Side-chain changes in a minibinder against the Runt domain of human RUNX3

The target is the Runt domain of human Runt-related transcription factor 3 (RUNX3).

Target sequence: SMVDVLADHAGELVRTDSPNFLCSVLPSHWRCNKTLPVAFKVVALGDVPDGTVVTVMAGNDENYSAELRNASAVMKNQVARFNDLRFVGRSGRGKSFTLTITVFTNPTQVATYHRAIKVTVDGPREPRR

Starting binder sequence: SRIAYVKRIAIEFLAERQENLRRYRASGNEDGGEDIRVLEQFIKNNTRMIKALEAAEAAEAQQ

Folding the sequences together gives this model.
């Protein structure tokens, strides 16, 4: 099935805990407040009206509600594209953020992307001298 | 079908990744090449996923 293919072949699209939503993969480790290499996207598998607001929240046991930039997008053609989403808050040593994706249909739908991204001041590279 | 739909989306996302890689390379981004390495890995993984989706789609069509 499609779900089995996604589970077996890590790629651009990842499952959330909701059968109704996929999202784009994020880098496993990134520098705080840095533009992502490609826009974060949420893909609806069930019908979601164009214009529906979609938001992202990031958190974990270290930083329960991390500061984000540009954490809102609008669904168009079943895809919500976040323009320059940035993670300002840090996730903590050895820890990743879990993302909570909220889709503002009536009733509101929520999807979770567990252990999505580690965010640090220096990112995945040691700073240059 | 849902497989075909997800495949279409994955192909669109792959195209965006490839365009971003072209822009990064053209800009002379040489500060260690980390963004380029991340994009290259994303493209590799996504290409593999698309091939698996194509195979699943073909199997579905043979029913």

All structures and effects on binding described here are a prediction model's plausible estimates, not measurements.

Variant 1 changes binder glutamate 34 to isoleucine, phenylalanine 42 to lysine and alanine 56 to leucine, and is predicted to be strongly deleterious. In the starting design, Glu34 rests on target Pro124, Phe42 covers target Val25 and Pro27, and Ala56 grazes target Val5. The variant cannot be placed reliably on the target, so its contacts offer no explanation.

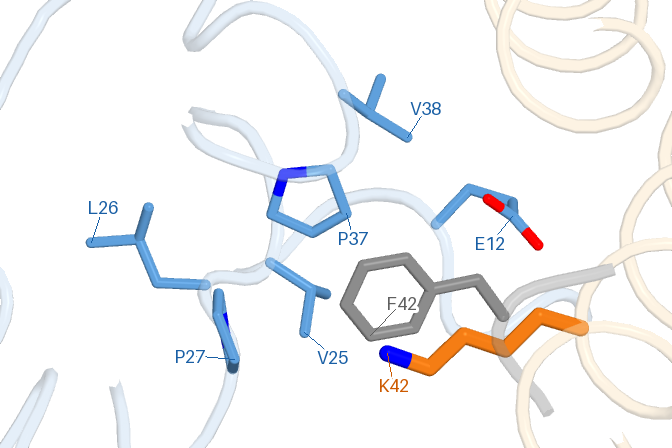
Binder phenylalanine 42 to lysine near target Val25 and Pro27, with the old side chain gray, the new one orange and target residues blue. Only one of the repeated predictions is pictured each time, with dashes for its possible hydrogen bonds; the text counts only contacts that most of the models share.

Variant 2 changes arginine 17 to valine and asparagine 20 to tryptophan in the starting design. The pair is predicted to be neutral. Val17 keeps the arginine's contact with target Val38 but loses its salt bridge to target Glu12. Trp20 gives up a hydrogen bond to the backbone of target Pro37 and finds no lasting partner. Neither polar link seems essential here.

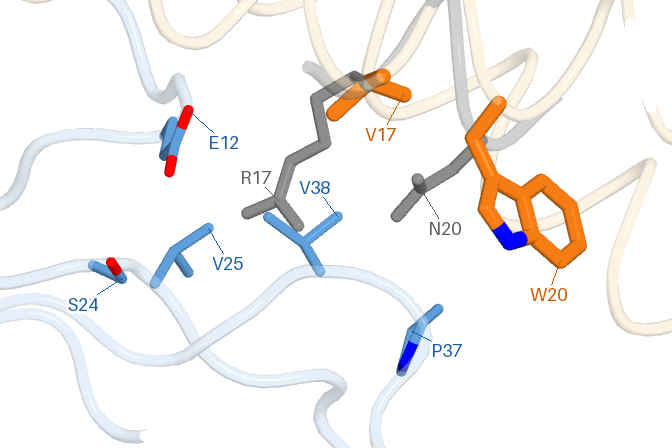
Binder arginine 17 to valine and asparagine 20 to tryptophan, near target Glu12, Pro37 and Val38.

Variant 3, with binder phenylalanine 13 to arginine and glutamate 16 to methionine, is heavily disfavored by the calculation. Phe13 originally lies against target Glu12, Leu13, Lys41, Val43 and Val79, while Glu16 pairs with target Lys41 and Arg81. No dependable binding mode emerges, plausibly because a charge enters a largely nonpolar patch while a complementary charge disappears.

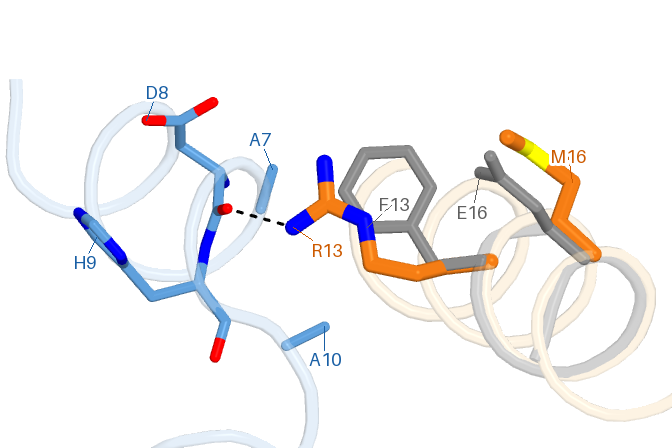
Binder phenylalanine 13 to arginine and glutamate 16 to methionine, with the old binder superposed on the new pose near target Asp8 and His9.

Variant 4 changes binder tyrosine 5 to phenylalanine and glutamate 16 to aspartate, and roughly matches the starting design in silico. Lacking a hydroxyl, Phe5 loses the hydrogen bond to the backbone of target Ala44, but touches target Val43 and Gln78 as well as Leu45. The shorter Asp16 leaves target Val38 yet preserves both salt bridges, suggesting that charge matters more than length.

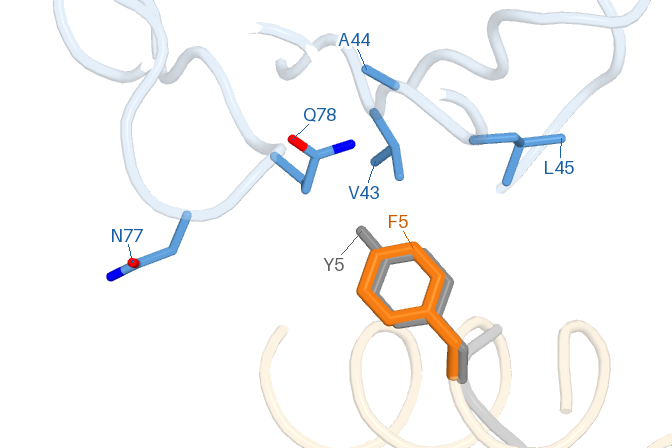
Binder tyrosine 5 to phenylalanine, near target Val43, Ala44, Leu45 and Gln78.

Variant 5 changes binder arginine 37 to tyrosine and asparagine 45 to valine. It underperforms in silico. Arg37 originally sits near the like charge of target Arg125, and Asn45 only brushes target Ala10 and Gly11. These marginal contacts do not explain the loss, and the variant's placement is uncertain.

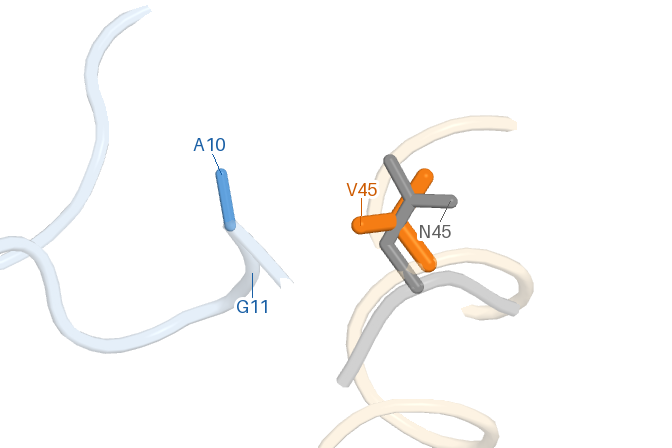
Binder asparagine 45 to valine, near target Ala10 and Gly11.

Variant 6, with binder arginine 2 to phenylalanine and tyrosine 5 to valine, is predicted to be highly deleterious. In the starting design, Arg2 leans on target Met2, and Tyr5 engages target Ala44 and Leu45. Valine may be too short to replace the ring and is less suited to a helix, but there is no trustworthy model of this complex to confirm it.

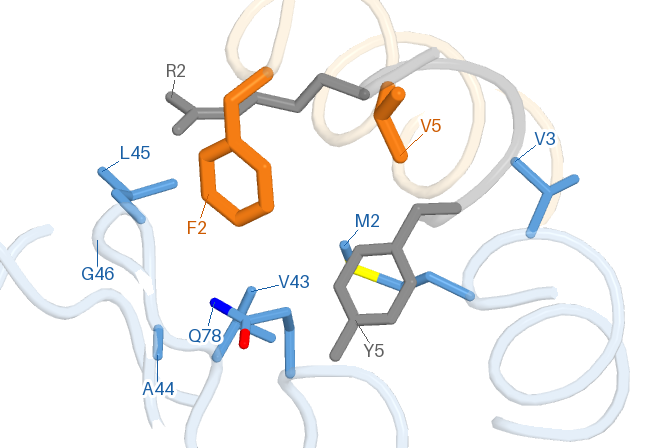
Binder arginine 2 to phenylalanine and tyrosine 5 to valine, near target Met2, Ala44 and Leu45.

Variant 7 changes binder glycine 32 to methionine, phenylalanine 42 to leucine and methionine 49 to histidine. The calculation disfavors it and leaves its position unresolved. Originally, loop residue Gly32 has no stable partner, Phe42 meets target Val25 and Pro27, and Met49 spans target Leu6, Gly11, Glu12 and Leu13. Polar histidine may suit those leucines poorly, although the other changes could also contribute.

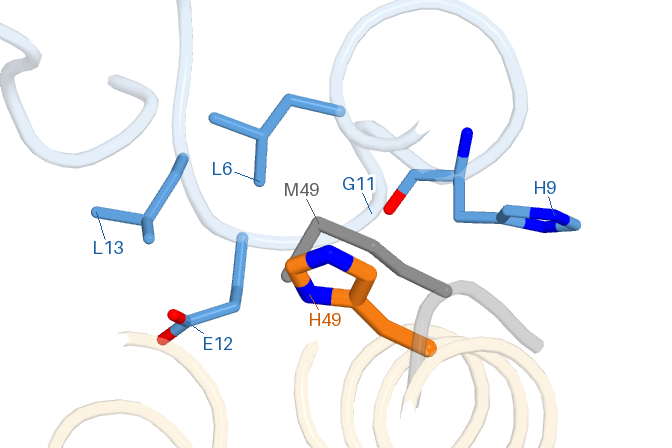
Binder methionine 49 to histidine, near target Leu6, Gly11, Glu12 and Leu13.

Variant 8 changes binder tyrosine 5 to phenylalanine, methionine 49 to leucine and alanine 56 to leucine. It far outperforms the starting design in silico and becomes the best design so far. Phe5 again trades its hydrogen bond for broader packing, Leu49 settles on target His9 and Leu13, and Leu56 reaches target Ser1 and Met2, beyond the range of alanine. Improved nonpolar packing is a likely reason, though no single change can be credited.

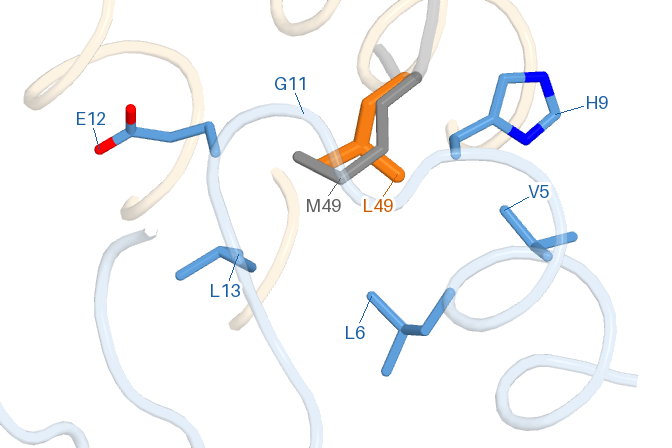
Binder methionine 49 to leucine, near target Leu6, His9 and Leu13.

Variant 9 adds phenylalanine 42 to lysine and asparagine 46 to methionine to that binder, with a neutral predicted effect. Where Phe42 lies across target Val25, Leu26 and Pro27, Lys42 only skims the surface. Met46 touches target Glu12, as the asparagine does. New hydrogen bonds elsewhere, including one from binder Arg17 to the backbone of target Val25, may offset the lost packing. The variant is set aside.

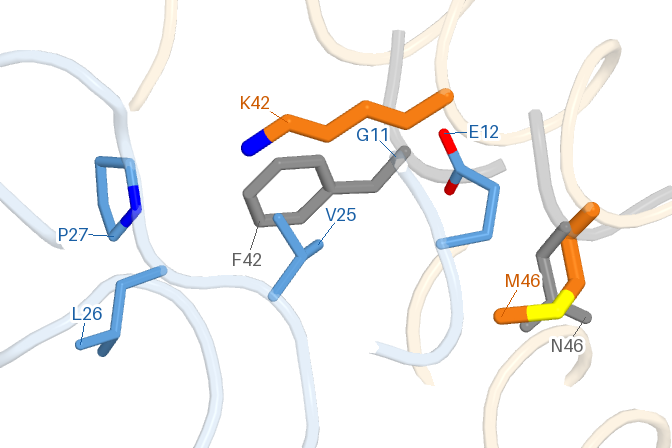
Binder phenylalanine 42 to lysine and asparagine 46 to methionine, near target Glu12, Val25 and Pro27.

Variant 10, with binder glutamate 34 to isoleucine and asparagine 46 to methionine, is predicted to be slightly beneficial, and both changes are carried forward. Ile34 retains the contact with target Pro124 and adds target Trp30, whose ring is a natural partner for an aliphatic side chain. This may account for the small gain, since binder position 46 simply stays against target Glu12.

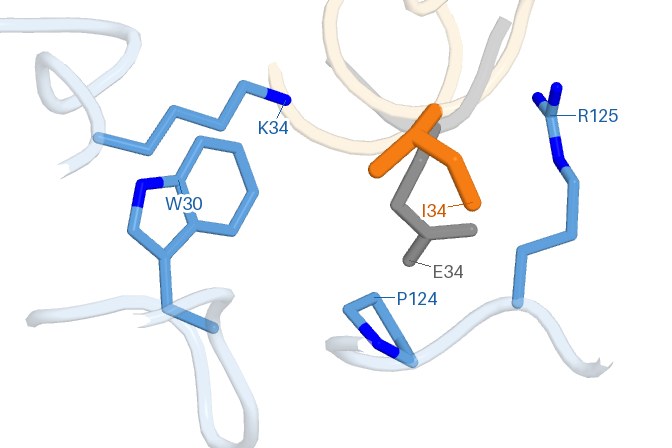
Binder glutamate 34 to isoleucine, near target Trp30 and Pro124.

Variant 11 changes binder arginine 17 to methionine and phenylalanine 42 to lysine. Favored by the calculation, it becomes the best design so far. Met17 lies against target Glu12, whereas the arginine touches target Val38. Lys42 gives up the ring's contact with target Pro27 but forms a salt bridge with target Glu12 and a hydrogen bond to the backbone of target Val25. It makes neither in variant 9, which retains Arg17, so removing that positive charge may let the lysine settle.

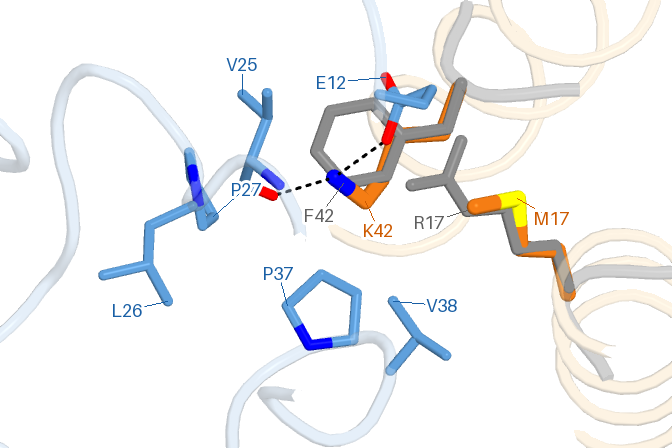
Binder phenylalanine 42 to lysine and arginine 17 to methionine, near target Glu12, Val25 and Val38.

Variant 12, with binder arginine 2 to leucine and phenylalanine 13 to isoleucine, is neutral in the calculation and is not kept. Leu2 preserves the contacts with target Met2 and Leu45. The smaller Ile13 holds target Leu13 and Lys41 but loses Val43 and Val79. New salt bridges from binder Asp31 to target Arg31 and Lys34 may compensate.

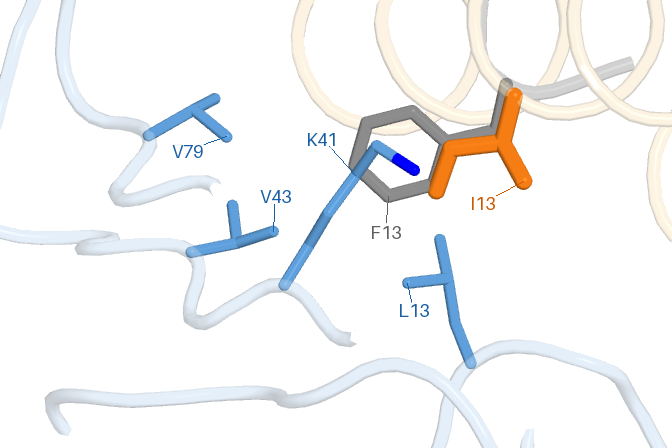
Binder phenylalanine 13 to isoleucine, near target Leu13, Lys41, Val43 and Val79.

Variant 13 changes binder phenylalanine 5 to tyrosine and methionine 17 to lysine, and is predicted to be deleterious. Tyr5 regains the hydrogen bond to target Ala44 but leaves target Leu45 and Gln78. Lys17 adds a salt bridge to target Glu12, which methionine merely touches. Although attractive on its own, this bridge may compete with binder Lys42 for the same carboxylate.

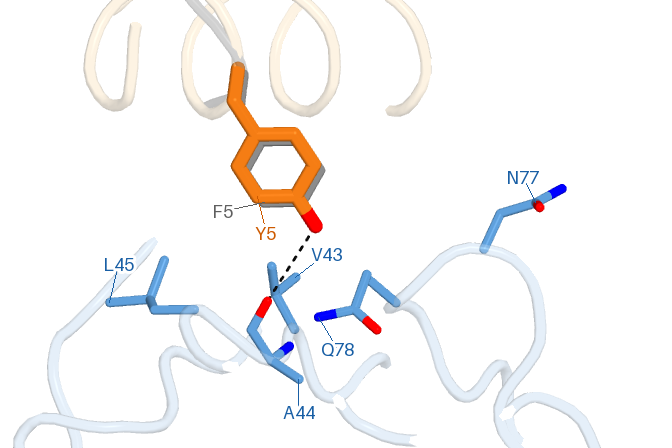
Binder phenylalanine 5 to tyrosine, near target Val43, Ala44, Leu45 and Gln78.

Variant 14 changes binder glutamate 16 to tyrosine and leucine 56 to tyrosine. In silico it underperforms the best design so far by a wide margin. Tyr16 touches target Lys41 but cannot replace the salt bridges to target Lys41 and Arg81. Tyr56 keeps target Ser1 and Val5 while losing Met2. The missing negative charge is a plausible cause, consistent with variants 3 and 4.

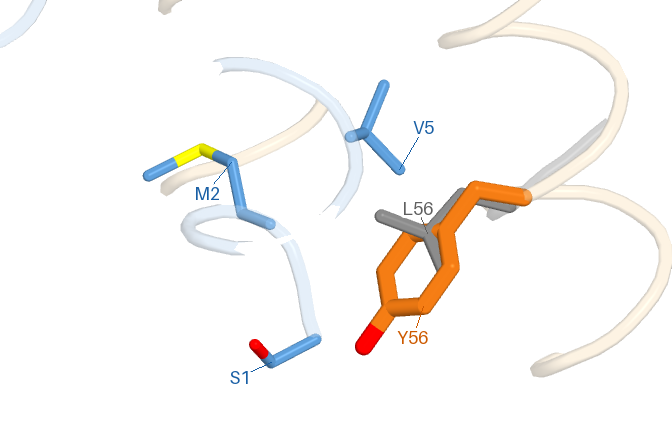
Binder leucine 56 to tyrosine, near target Ser1, Met2 and Val5.

Variant 15 returns binder isoleucine 34 to glutamate, methionine 46 to asparagine and leucine 56 to alanine. The combination is disfavored by the calculation. Position 34 exchanges target Trp30 and Glu126 for Arg125, and Asn46 remains on target Glu12. Ala56 loses target Ser1 and Met2 and scarcely reaches Val5. Reduced nonpolar contact at both ends of the binder's second helix probably contributes.

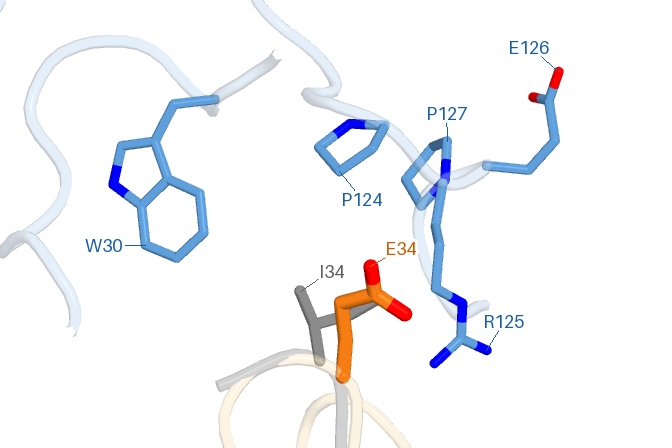
Binder isoleucine 34 to glutamate, near target Trp30, Arg125 and Glu126.

Variant 16, with binder arginine 2 to leucine, methionine 17 to arginine and lysine 42 to tyrosine, underperforms in silico. Leu2 keeps the same partners. Tyr42 lies on target Glu12, Val25 and Val38 without the lysine's salt bridge or hydrogen bond. Arg17 pairs with target Glu12 but approaches the positive charge of target Lys41, so it may be a poorer way to satisfy that acid.

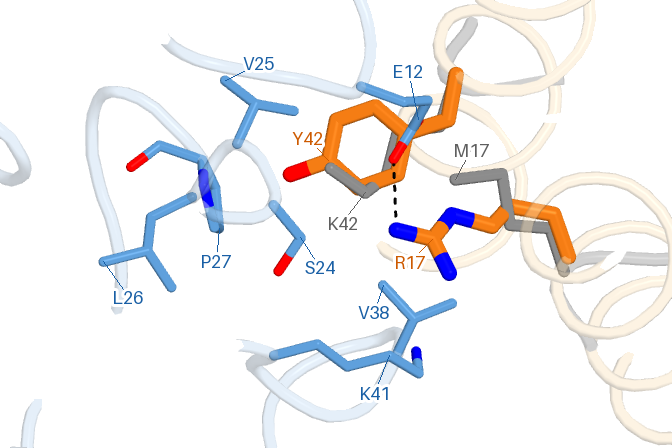
Binder lysine 42 to tyrosine and methionine 17 to arginine, near target Glu12, Val25 and Lys41.

Variant 17 changes binder arginine 2 to glutamate, phenylalanine 5 to tyrosine and leucine 56 to alanine. The predicted effect is neutral, and none is retained. Glu2 still touches target Met2 and Leu45. Tyr5 bonds to target Ala44 while keeping Val43 and Leu45, and Ala56 sheds most of the leucine's contact. Neither Phe5 nor Leu56 appears indispensable in this setting.

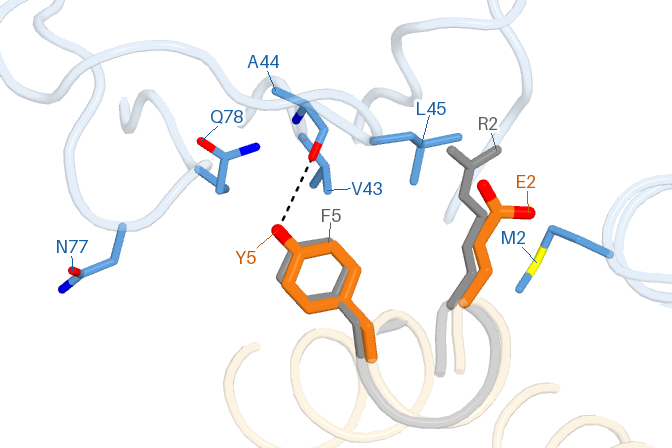
Binder phenylalanine 5 to tyrosine and arginine 2 to glutamate, near target Met2, Ala44 and Leu45.

Variant 18 changes binder arginine 2 to phenylalanine, phenylalanine 13 to isoleucine and asparagine 20 to leucine. The calculation strongly disfavors it. Phe2 loses target Met2, Ile13 hardly reaches the patch that the ring covers, and Leu20 touches target Pro37 without the hydrogen bond. The binder shifts, and its Glu16 parts from target Arg81. Because Ile13 is tolerated in variant 12, the loss may reflect several anchors weakening together.

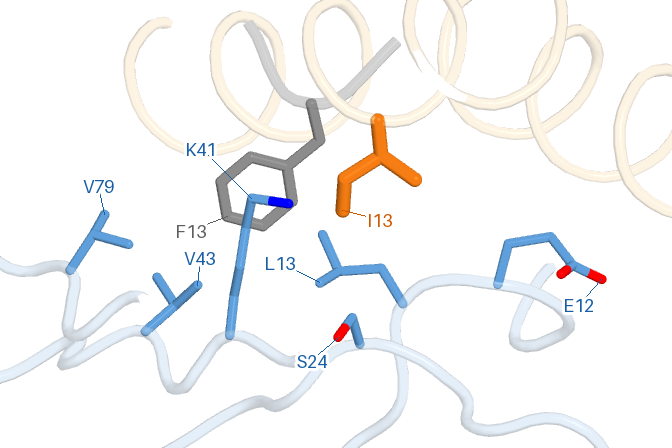
Binder phenylalanine 13 to isoleucine, near target Glu12, Leu13, Lys41 and Val43.

Variant 19, with binder asparagine 45 to histidine and leucine 49 to isoleucine, is predicted to be neutral and is not adopted. His45 stays on target Gly11 but loses a hydrogen bond to target Glu12. Ile49 keeps target His9 and exchanges target Leu6 and Leu13 for Glu12. The contacts do not clearly explain why these losses are tolerated.

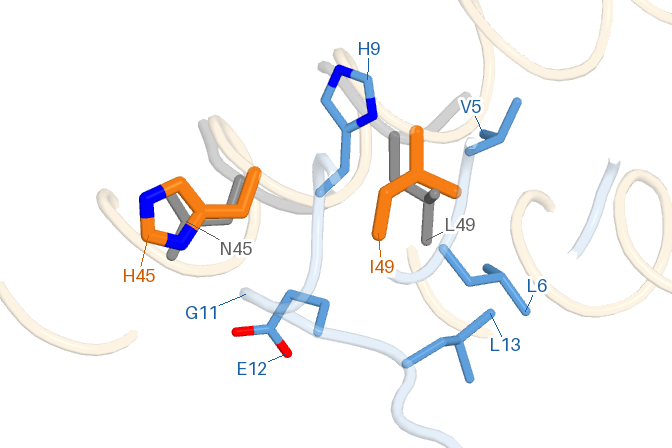
Binder leucine 49 to isoleucine and asparagine 45 to histidine, near target His9, Gly11 and Glu12.

The best design overall is variant 11, which far outperforms the start in silico and has a confidently predicted interface. It combines Phe5, Leu49 and Leu56 from variant 8, Ile34 and Met46 from variant 10, and its own Met17 and Lys42.

Final binder sequence: SRIAFVKRIAIEFLAEMQENLRRYRASGNEDGGIDIRVLEQKIKNMTRLIKALEALEAAEAQQ

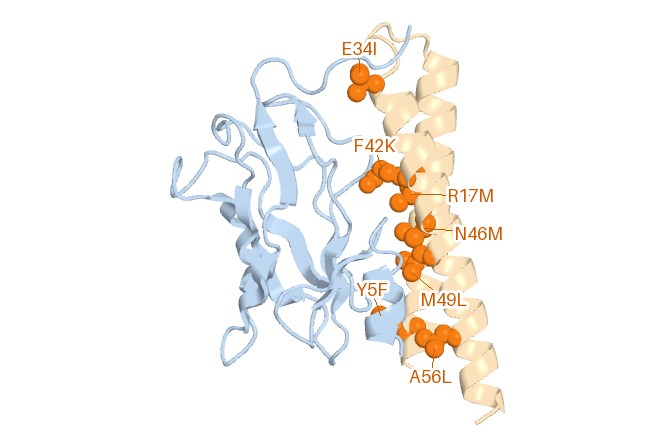
The final complex, with the target pale blue, the binder pale orange and side chains that differ from the start as orange spheres.

On the binder's first helix, the predictions favor an acid at position 16 facing target Lys41 and Arg81, an aromatic ring at 5 beside target Val43 and Leu45, and a large nonpolar residue at 13 over target Leu13 and Val43. On the second helix, they favor aliphatic side chains at 34 against target Trp30, at 49 against target His9 and Leu13 and, less strictly, at 56 against the target's N-terminal residues. Target Glu12 appears best served by binder Lys42, accompanied by uncharged Met17 and Met46.

The predictions argue against removing the acid at binder position 16, placing a charge at 13, shortening 5 to valine, putting histidine at 49, or restoring a positive charge at 17 once Lys42 is engaged. Each preference is inferred from changes made in combination, and the differing outcomes with Lys42 suggest that a side chain's value depends on those around it.